Researcher: The target is the molybdopterin synthase sulfur carrier subunit from Betaproteobacteria: MPKINLRLFALLREQTGVDRESLQTSAQSVAALRAELVQRGGAWASLQESARFKAAINQTLAGEDHAIQDGDEVAFFPPVTGG

The starting antibody Fv, numbered sequentially along each chain, is: VH: QVQLKQSGPGLVQPSQSLSITCTVSGFSLTSFWVHWVRQSPGKGLEWLGVILTDGFAIYNTPFTSRLSINKDNSKSQVFFKMNSLQSNDTAIYYCARPDDETDESFGYWGQGTLVTVSA VL: DILLTQSPVILSVSPGERVSFSCRASQSIGNNLHWYQQRTNGSPRLLIKYASQSVSGIPSRFSGSGSGTDFTLSINSVESEDIADYYCQQADGPPATFGAGTKLELK

Modelled complex:
């Protein structure tokens, strides 16, 4: 199973309590990973709003269809300032 | 008054690196993201990347391998560096700030830095 | 990438006339569409944000409308200072993208 490095920023980091996380996942895309994380419940459910919470893979903007590979750094962040 | 002032004109040398400093005033780099956009004859206005308030940078796919954005909050400076320039990188390069803290529009722009890369 | 198609390429109008600029998105972007003016040798200037919201310092003759895929910028009475290129920009789907622009000329 691929192992990825999850990064959260700003409000997402504060609300979930997670800055960095190493995660084994069978998710093959940003959309699939988002859905997996939403299943955790609580503050993670906000990730369901994909228009609001954008993703990047290895510091490159990634759409919902973007593939996830072993060793990827996957970041989720709120729009604009992330205050 | 919000201002973004960019360093002077870029050099005209193929395969060289481009460095632009965007010095900001009237707002804090801890409160606003700063974006980079270029305007070229071939592709028009093109978003290049952004640096987040905590210093994490995110790049548009074509530029990830050769673009680096950093900043120094205490100096109010954002640093743009792009390596391996080619002739199709000839463009005016802008730094820009959102109109408001929650906006996804570009309300404030630097004056632009003309970069010409000869073939 | 979300493609923004602006039409027409050039608008030629007389002073005082109403003019409309069209921007069409390749997929729905809700209201996440913003309009800019760029005069010769100038930086882009934000005119309208989120399809129809006013921006501080922008003359009231500028207005915007539309949602989804079809958006319009209007100037209700064109002035000579409005000679410029006009661009739309979306931020709904990464990366942010811009249209190719519409040039406004006076007859």
């Amino acid at each position: 199973m691929p192992k990825i490095n999850l990064r959260l920023f700003a409000l997402l980091r504060e609300q979930t309590g997670v800055d960095r996380e190493s995660l084994q996942t069978s998710a093959q895309s940003v959309a699939a990973l988002r859905a997996e994380l939403v299943q955790r419940g609580g503050a993670w459910a906000s990730l369901q709003e994909s228009a609001r919470f954008k993703a990047a893979i290895n510091q490159t903007l990634a759409g919902e269809d973007h593939a996830i590979q072993d060793g990827d750094e996957v970041a989720f962040f709120p729009p604009v300032t992330g205050g | 008054q919000v201002q973004l002032k960019q360093s002077g004109p870029g050099l005209v040398q193929p395969s060289q690196s481009l460095s632009i400093t965007c010095t900001v005033s009237g707002f804090s780099l801890t409160s606003f993201w700063v974006h980079w956009v270029r305007q070229s004859p071939g592709k028009g206005l093109e978003w290049l990347g952004v640096i987040l308030t905590d210093g994490f940078a995110i790049y548009n796919t074509p530029f990830t391998s050769r673009l680096s954005i950093n900043k120094d909050n205490s100096k109010s400076q954002v640093f743009f560096k792009m390596n391996s320039l080619q002739s199709n990188d000839t463009a005016i390069y802008y730094c820009a700030r959102p109109d408001d803290e929650t906006d996804e529009s570009f309300g404030y722009w630097g004056q632009g830095t003309l970069v010409t890369v000869s073939a | 990438d979300i493609l923004l198609t602006q039409s027409p390429v050039i608008l030629s109008v007389s002073p005082g006339e109403r003019v409309s600029f069209s921007c069409r998105a390749s997929q729905s972007i809700g209201n996440n569409l913003h309009w800019y003016q760029q005069r010769t040798n100038g930086s882009p200037r934000l005119l309208i944000k989120y399809a129809s919201q006013s921006v501080s310092g922008i003359p009231s003759r500028f207005s915007g409308s539309g949602s989804g895929t079809d958006f319009t910028l209007s100037i209700n009475s064109v002035e000579s200072e409005d000679i410029a290129d006009y661009y739309c920009q979306q931020a709904d789907g990464p990366p942010a993208t811009f249209g190719a622009g519409t040039k406004l000329e006076l007859k």

Modeller: Every structure and binding outcome here comes from computational prediction rather than measurement.

Researcher: What does heavy Trp33 to Tyr do in CDR-H1?

Modeller: It is predicted to bind much more tightly, and becomes the parent sequence. Trp lies along target Phe77 through Thr81 and hydrogen bonds to the Val80 backbone. Tyr bonds to the target's Pro78 backbone instead, still covering Pro79 through Thr81, while CDR-H3 gains contact with target Gly82. The smaller ring and its hydroxyl probably suit this tail better.

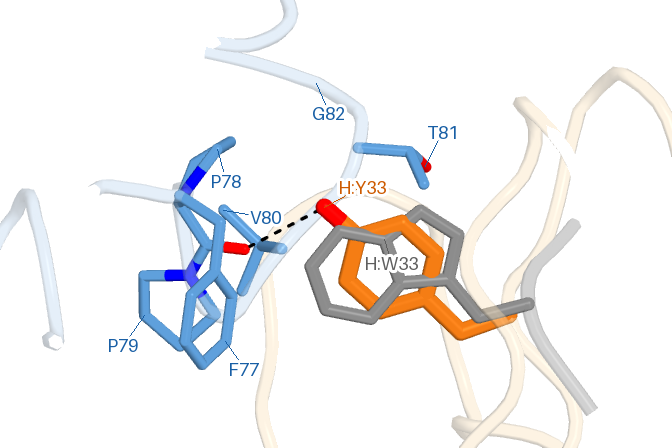
Heavy Trp33 to Tyr, with the old side chain gray, the new one orange and target Phe77 through Gly82 blue. In every panel, a dashed line is a polar contact in that particular model; some don't hold up in repeat predictions, and the text doesn't count them.

Researcher: What about heavy Ala57 to Gly, Ile58 to Val and Glu101 to Leu, with light Pro94 to Ile?

Modeller: The combination is predicted to be beneficial and is carried forward. In CDR-L3, Pro94 meets only target Leu61, whereas Ile also reaches Lys54, Ala62 and Gly63. The mutated heavy positions keep their contacts, though heavy Thr61 leaves target Thr60. The broader packing may help, but no mutation is isolated.

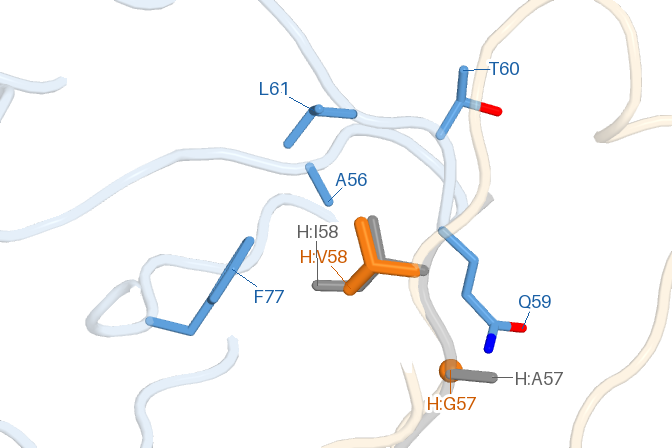
Heavy Ile58 to Val and Ala57 to Gly, beside target Ala56, Gln59, Leu61 and Phe77.

Researcher: And heavy Leu52 to Phe, in CDR-H2?

Modeller: That is predicted to be strongly deleterious. Either side chain rests against target Phe9 and Phe77, but light Ile94 loses target Ala62 and Gly63. The bulkier ring may shift the antibody, at a cost that a new salt bridge from heavy Asp54 to target Arg7 does not repay.

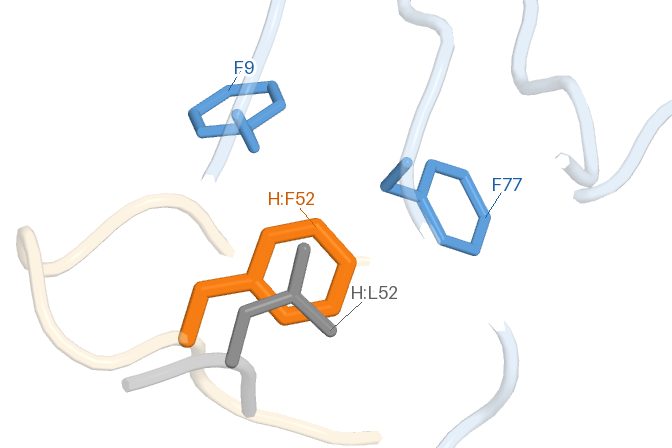
Heavy Leu52 to Phe, beside target Phe9 and Phe77.

Researcher: How do heavy Phe32 to Leu, Val58 to Ser and Glu104 to Gly fare?

Modeller: This design is predicted to bind far worse. Its placement is too uncertain to describe new contacts. In the parent sequence, heavy Phe32 only grazes the target, heavy Val58 covers target Ala56, Leu61 and Phe77, and heavy Glu104 meets target Pro79 and Val80. Small, polar Ser and side-chainless Gly plausibly sacrifice that packing.

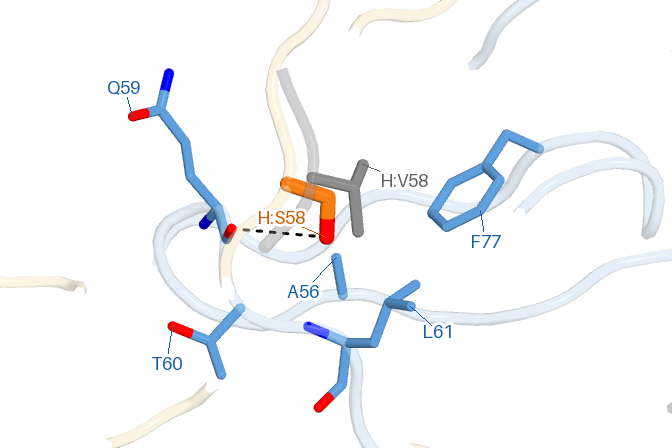
Heavy Val58 to Ser, with target Ala56, Leu61 and Phe77.

Researcher: What happens with heavy Tyr33 to Phe?

Modeller: It is predicted to bind more weakly. Removing the hydroxyl removes the hydrogen bond to target Pro78 and the contact with Pro79, although the ring still meets Val80 and Thr81. This suggests the hydroxyl helps seat the ring.

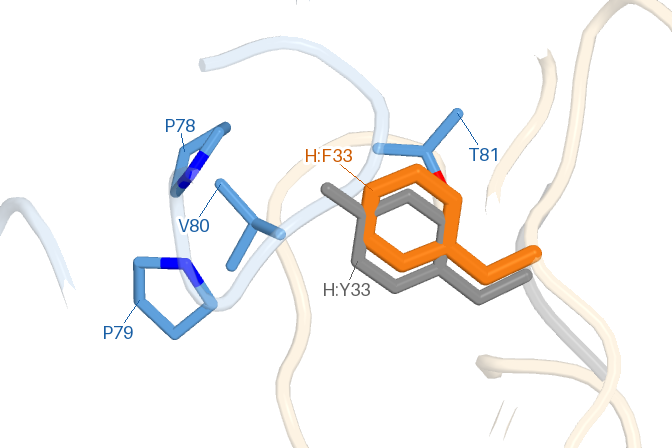
Heavy Tyr33 to Phe, beside target Pro78 through Thr81.

Researcher: And heavy Ser31 to Leu, Phe56 to Met and Thr102 to Ile?

Modeller: Together they are predicted to be deleterious. Heavy positions 31 and 102 keep their contacts. Met56, like Phe, touches target Arg7, Phe9, Gln59 and Ala75, but misses Glu73. A flat ring may cover these strands better than a flexible chain.

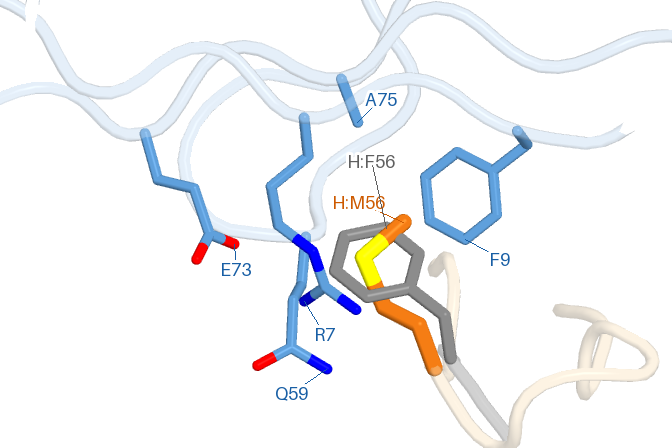
Heavy Phe56 to Met, with target Arg7, Phe9, Gln59, Glu73 and Ala75.

Researcher: What about heavy Leu52 to Gln, Val58 to Ile, Leu101 to Ser and Thr102 to Arg?

Modeller: The design is predicted to bind much more weakly. Heavy Gln52 keeps target Phe77 but loses Phe9, and heavy Ser101 loses the backbone bond to target Gly82. The other mutations preserve their contacts. A polar amide on an aromatic patch is one plausible cause.

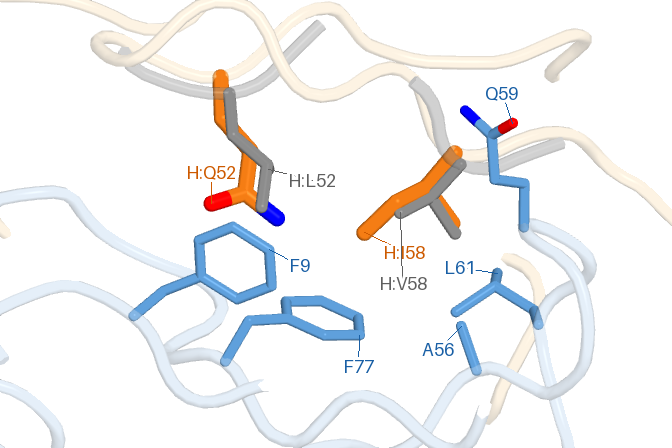
Heavy Val58 to Ile and Leu52 to Gln, with target Phe9, Ala56, Leu61 and Phe77.

Researcher: And heavy Gly57 to Ser and Thr102 to Phe, with light Asp92 to Tyr?

Modeller: These are predicted to be neutral, so the parent sequence stays. Heavy Phe102 adds target Gly83 and a backbone bond to Thr81, but heavy Leu101 loses its backbone pairing, perhaps an even trade. Heavy 57 and light 92 bond through their backbones to target Gln59 and Lys54 respectively, before and after.

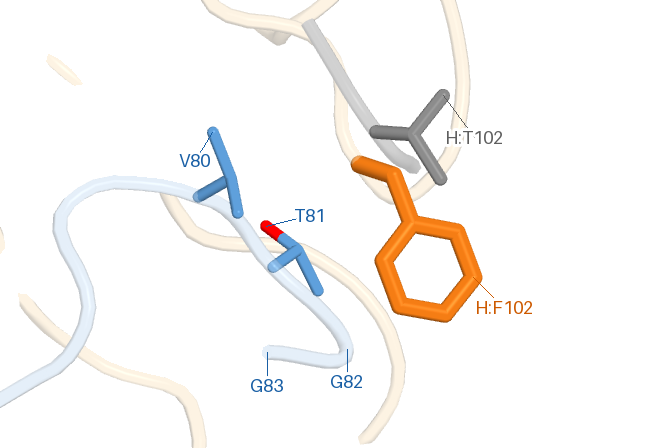
Heavy Thr102 to Phe, beside target Val80 through Gly83.

Researcher: What comes of heavy Tyr33 to Trp and Tyr59 to Arg, with light Ile94 to Lys?

Modeller: They are predicted to be strongly deleterious. Heavy Trp33 lacks the bond to target Pro78, and light Lys94 loses target Lys54, possibly through charge repulsion. Added bonds from heavy Arg59 to the target's Asn58 and Gln59 backbone do not rescue the design.

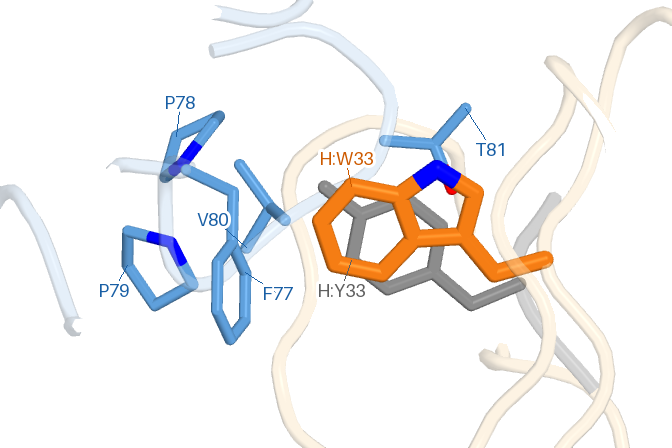
Heavy Tyr33 to Trp, beside target Phe77 through Thr81.

Researcher: How about heavy Asp54 to Glu, Thr102 to Tyr and Asp103 to Thr?

Modeller: This design is predicted to bind better and becomes the parent sequence. Heavy Glu54 retains the contact with target Phe9 and the salt bridge to Arg13, and adds a hydrogen bond to the Ala10 backbone. Heavy 102 and 103 touch what they did before, while heavy Tyr33 loses target Val80. Glutamate's longer reach may explain the gain, though its share cannot be separated.

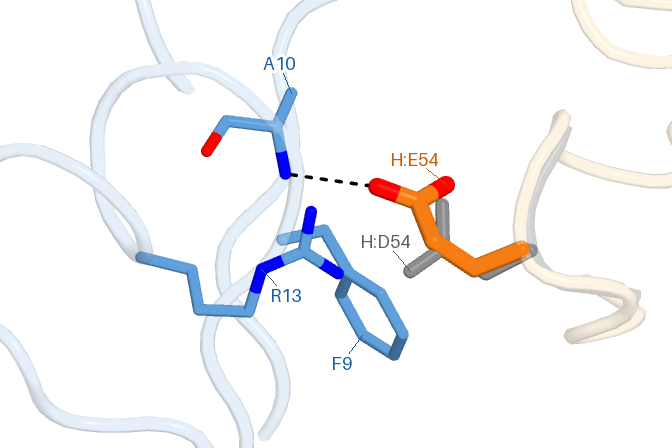
Heavy Asp54 to Glu, with target Phe9, Ala10 and Arg13.

Researcher: And heavy Val58 to Ile, Leu101 to Glu and Tyr102 to Thr, with light Ile94 to Ser?

Modeller: The set is predicted to be neutral and is not kept. Heavy 58 and 101 hold their contacts, but heavy Thr102 only brushes the tail, and light Ser94 touches just target Leu61. The contacts do not explain why these losses are tolerated.

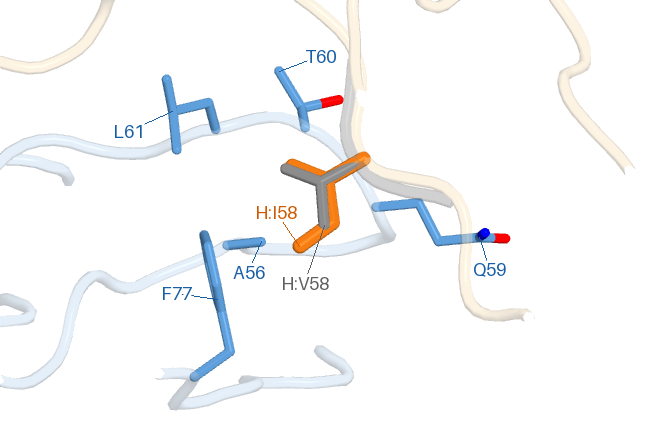
Heavy Val58 to Ile, beside target Ala56, Leu61 and Phe77.

Researcher: What about heavy Ser31 to Thr, Thr53 to Ala, Glu54 to Pro and Glu104 to Phe?

Modeller: That design is predicted to bind far worse. Heavy Pro54 has no lasting target contact, so the salt bridge goes. Heavy Tyr33 and Leu101 also lose their hydrogen bonds to the tail. These losses seem to outweigh new backbone bonds from heavy Thr31 and added packing of heavy Phe104 against target Lys54 and Pro78.

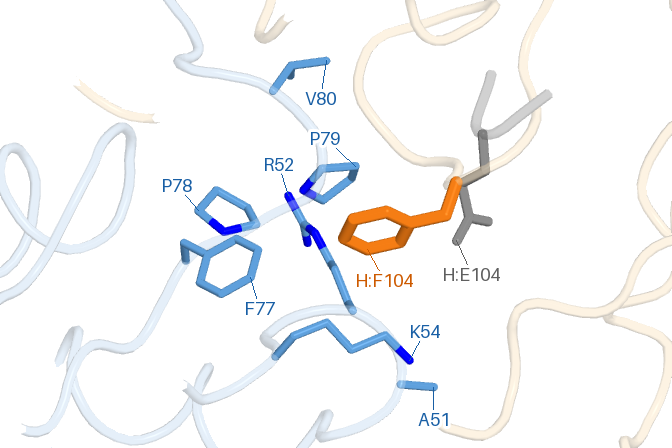
Heavy Glu104 to Phe, with target Lys54, Pro78 and Pro79.

Researcher: And heavy Tyr33 to Arg and Glu104 to Tyr, with light Ile94 to Phe?

Modeller: The combination is predicted to be strongly deleterious. Heavy Arg33 bonds to the target's Pro78 and Pro79 backbone but loses the ring's packing, so hydrogen bonding alone may be insufficient. Heavy Tyr104 scarcely reaches target Pro79, and light Phe94 trades target Ala62 and Gly63 for Phe77.

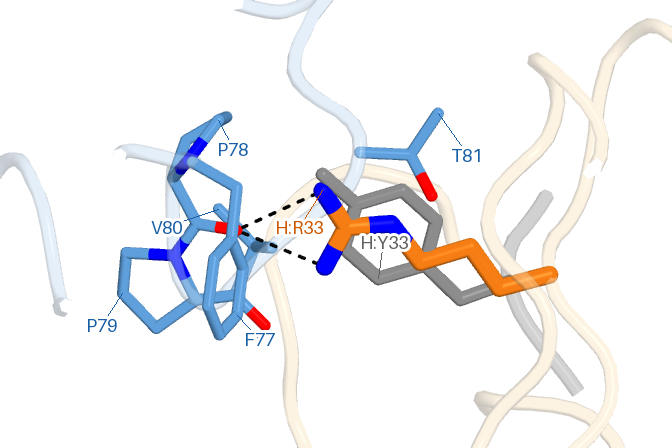
Heavy Tyr33 to Arg, beside target Phe77 through Thr81.

Researcher: What do heavy Glu54 to Phe, Gly57 to Ala, Val58 to Thr and Tyr59 to Phe do?

Modeller: The antibody is predicted to bind much more weakly. Heavy Phe54 touches target Phe9 and Ala10 but cannot form the Arg13 salt bridge. Heavy Thr58 exchanges packing against target Ala56 and Leu61 for bonds to the target backbone. Heavy 57 and 59 keep their contacts, making the lost charge and hydrophobic packing likelier causes.

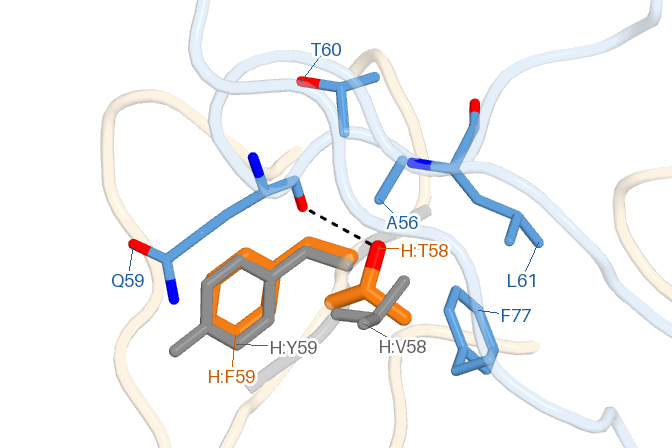
Heavy Val58 to Thr and Tyr59 to Phe, with target Ala56, Gln59, Leu61 and Phe77.

Researcher: And heavy Tyr33 to Met and Glu104 to Trp, with light Ile94 to Leu?

Modeller: This design is predicted to bind far worse. Heavy Met33 touches target Pro79 and Val80 without bonding to Pro78, light Leu94 loses target Ala62 and Gly63, and CDR-H3 releases target Gly82. A new bond from heavy Trp104 to the target's Pro79 backbone apparently cannot compensate.

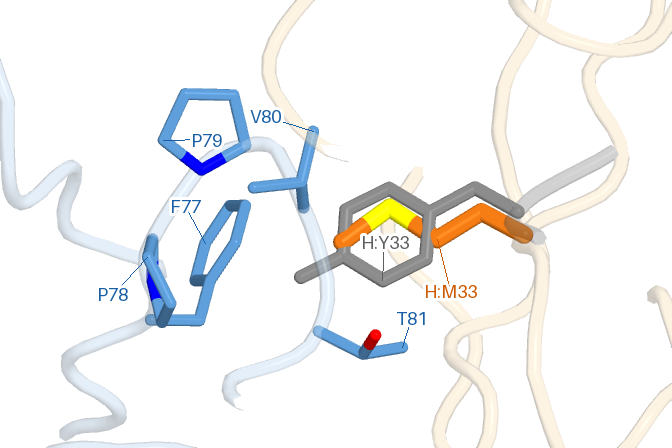
Heavy Tyr33 to Met, beside target Phe77 through Thr81.

Researcher: Which design is best overall?

Modeller: The one carrying heavy Tyr33, Glu54, Gly57, Val58, Leu101, Tyr102 and Thr103 with light Ile94. It has a confidently modelled interface and is predicted to bind far better than the start: VH: QVQLKQSGPGLVQPSQSLSITCTVSGFSLTSFYVHWVRQSPGKGLEWLGVILTEGFGVYNTPFTSRLSINKDNSKSQVFFKMNSLQSNDTAIYYCARPDDLYTESFGYWGQGTLVTVSA VL: DILLTQSPVILSVSPGERVSFSCRASQSIGNNLHWYQQRTNGSPRLLIKYASQSVSGIPSRFSGSGSGTDFTLSINSVESEDIADYYCQQADGIPATFGAGTKLELK

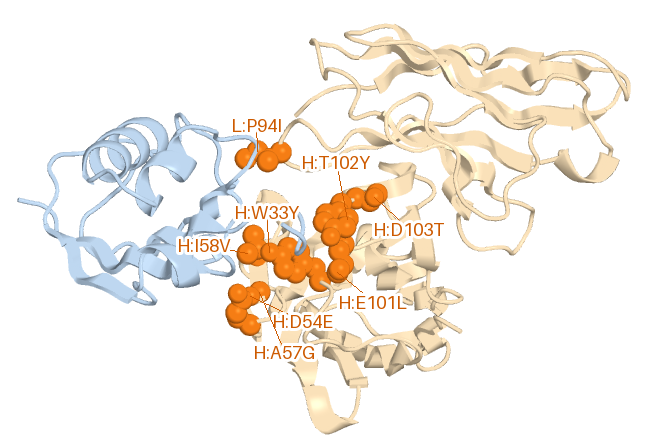
The final complex, with the target pale blue, the binder pale orange and side chains that differ from the start as orange spheres.

Researcher: What does this target want from a binder?

Modeller: The predictions most clearly favor Tyr at heavy 33, combining ring packing with a bond to target Pro78, and Leu over Phe at heavy 52, against target Phe9 and Phe77. Less directly, they favor an acid at heavy 54 for target Arg13, an aromatic ring at heavy 56, and Val or Ile at heavy 58 for the patch around target Leu61.

Heavy 57 and 101 and light 92 bond through their backbones and tolerate some variety. Ile at light 94 packs broadly, though Ser appears in a neutral design. The predictions argue against replacing heavy Tyr33 or enlarging heavy Leu52 and, from combined mutations only, against polar residues at heavy 52 or 58 and losing the acids at heavy 54 or 104.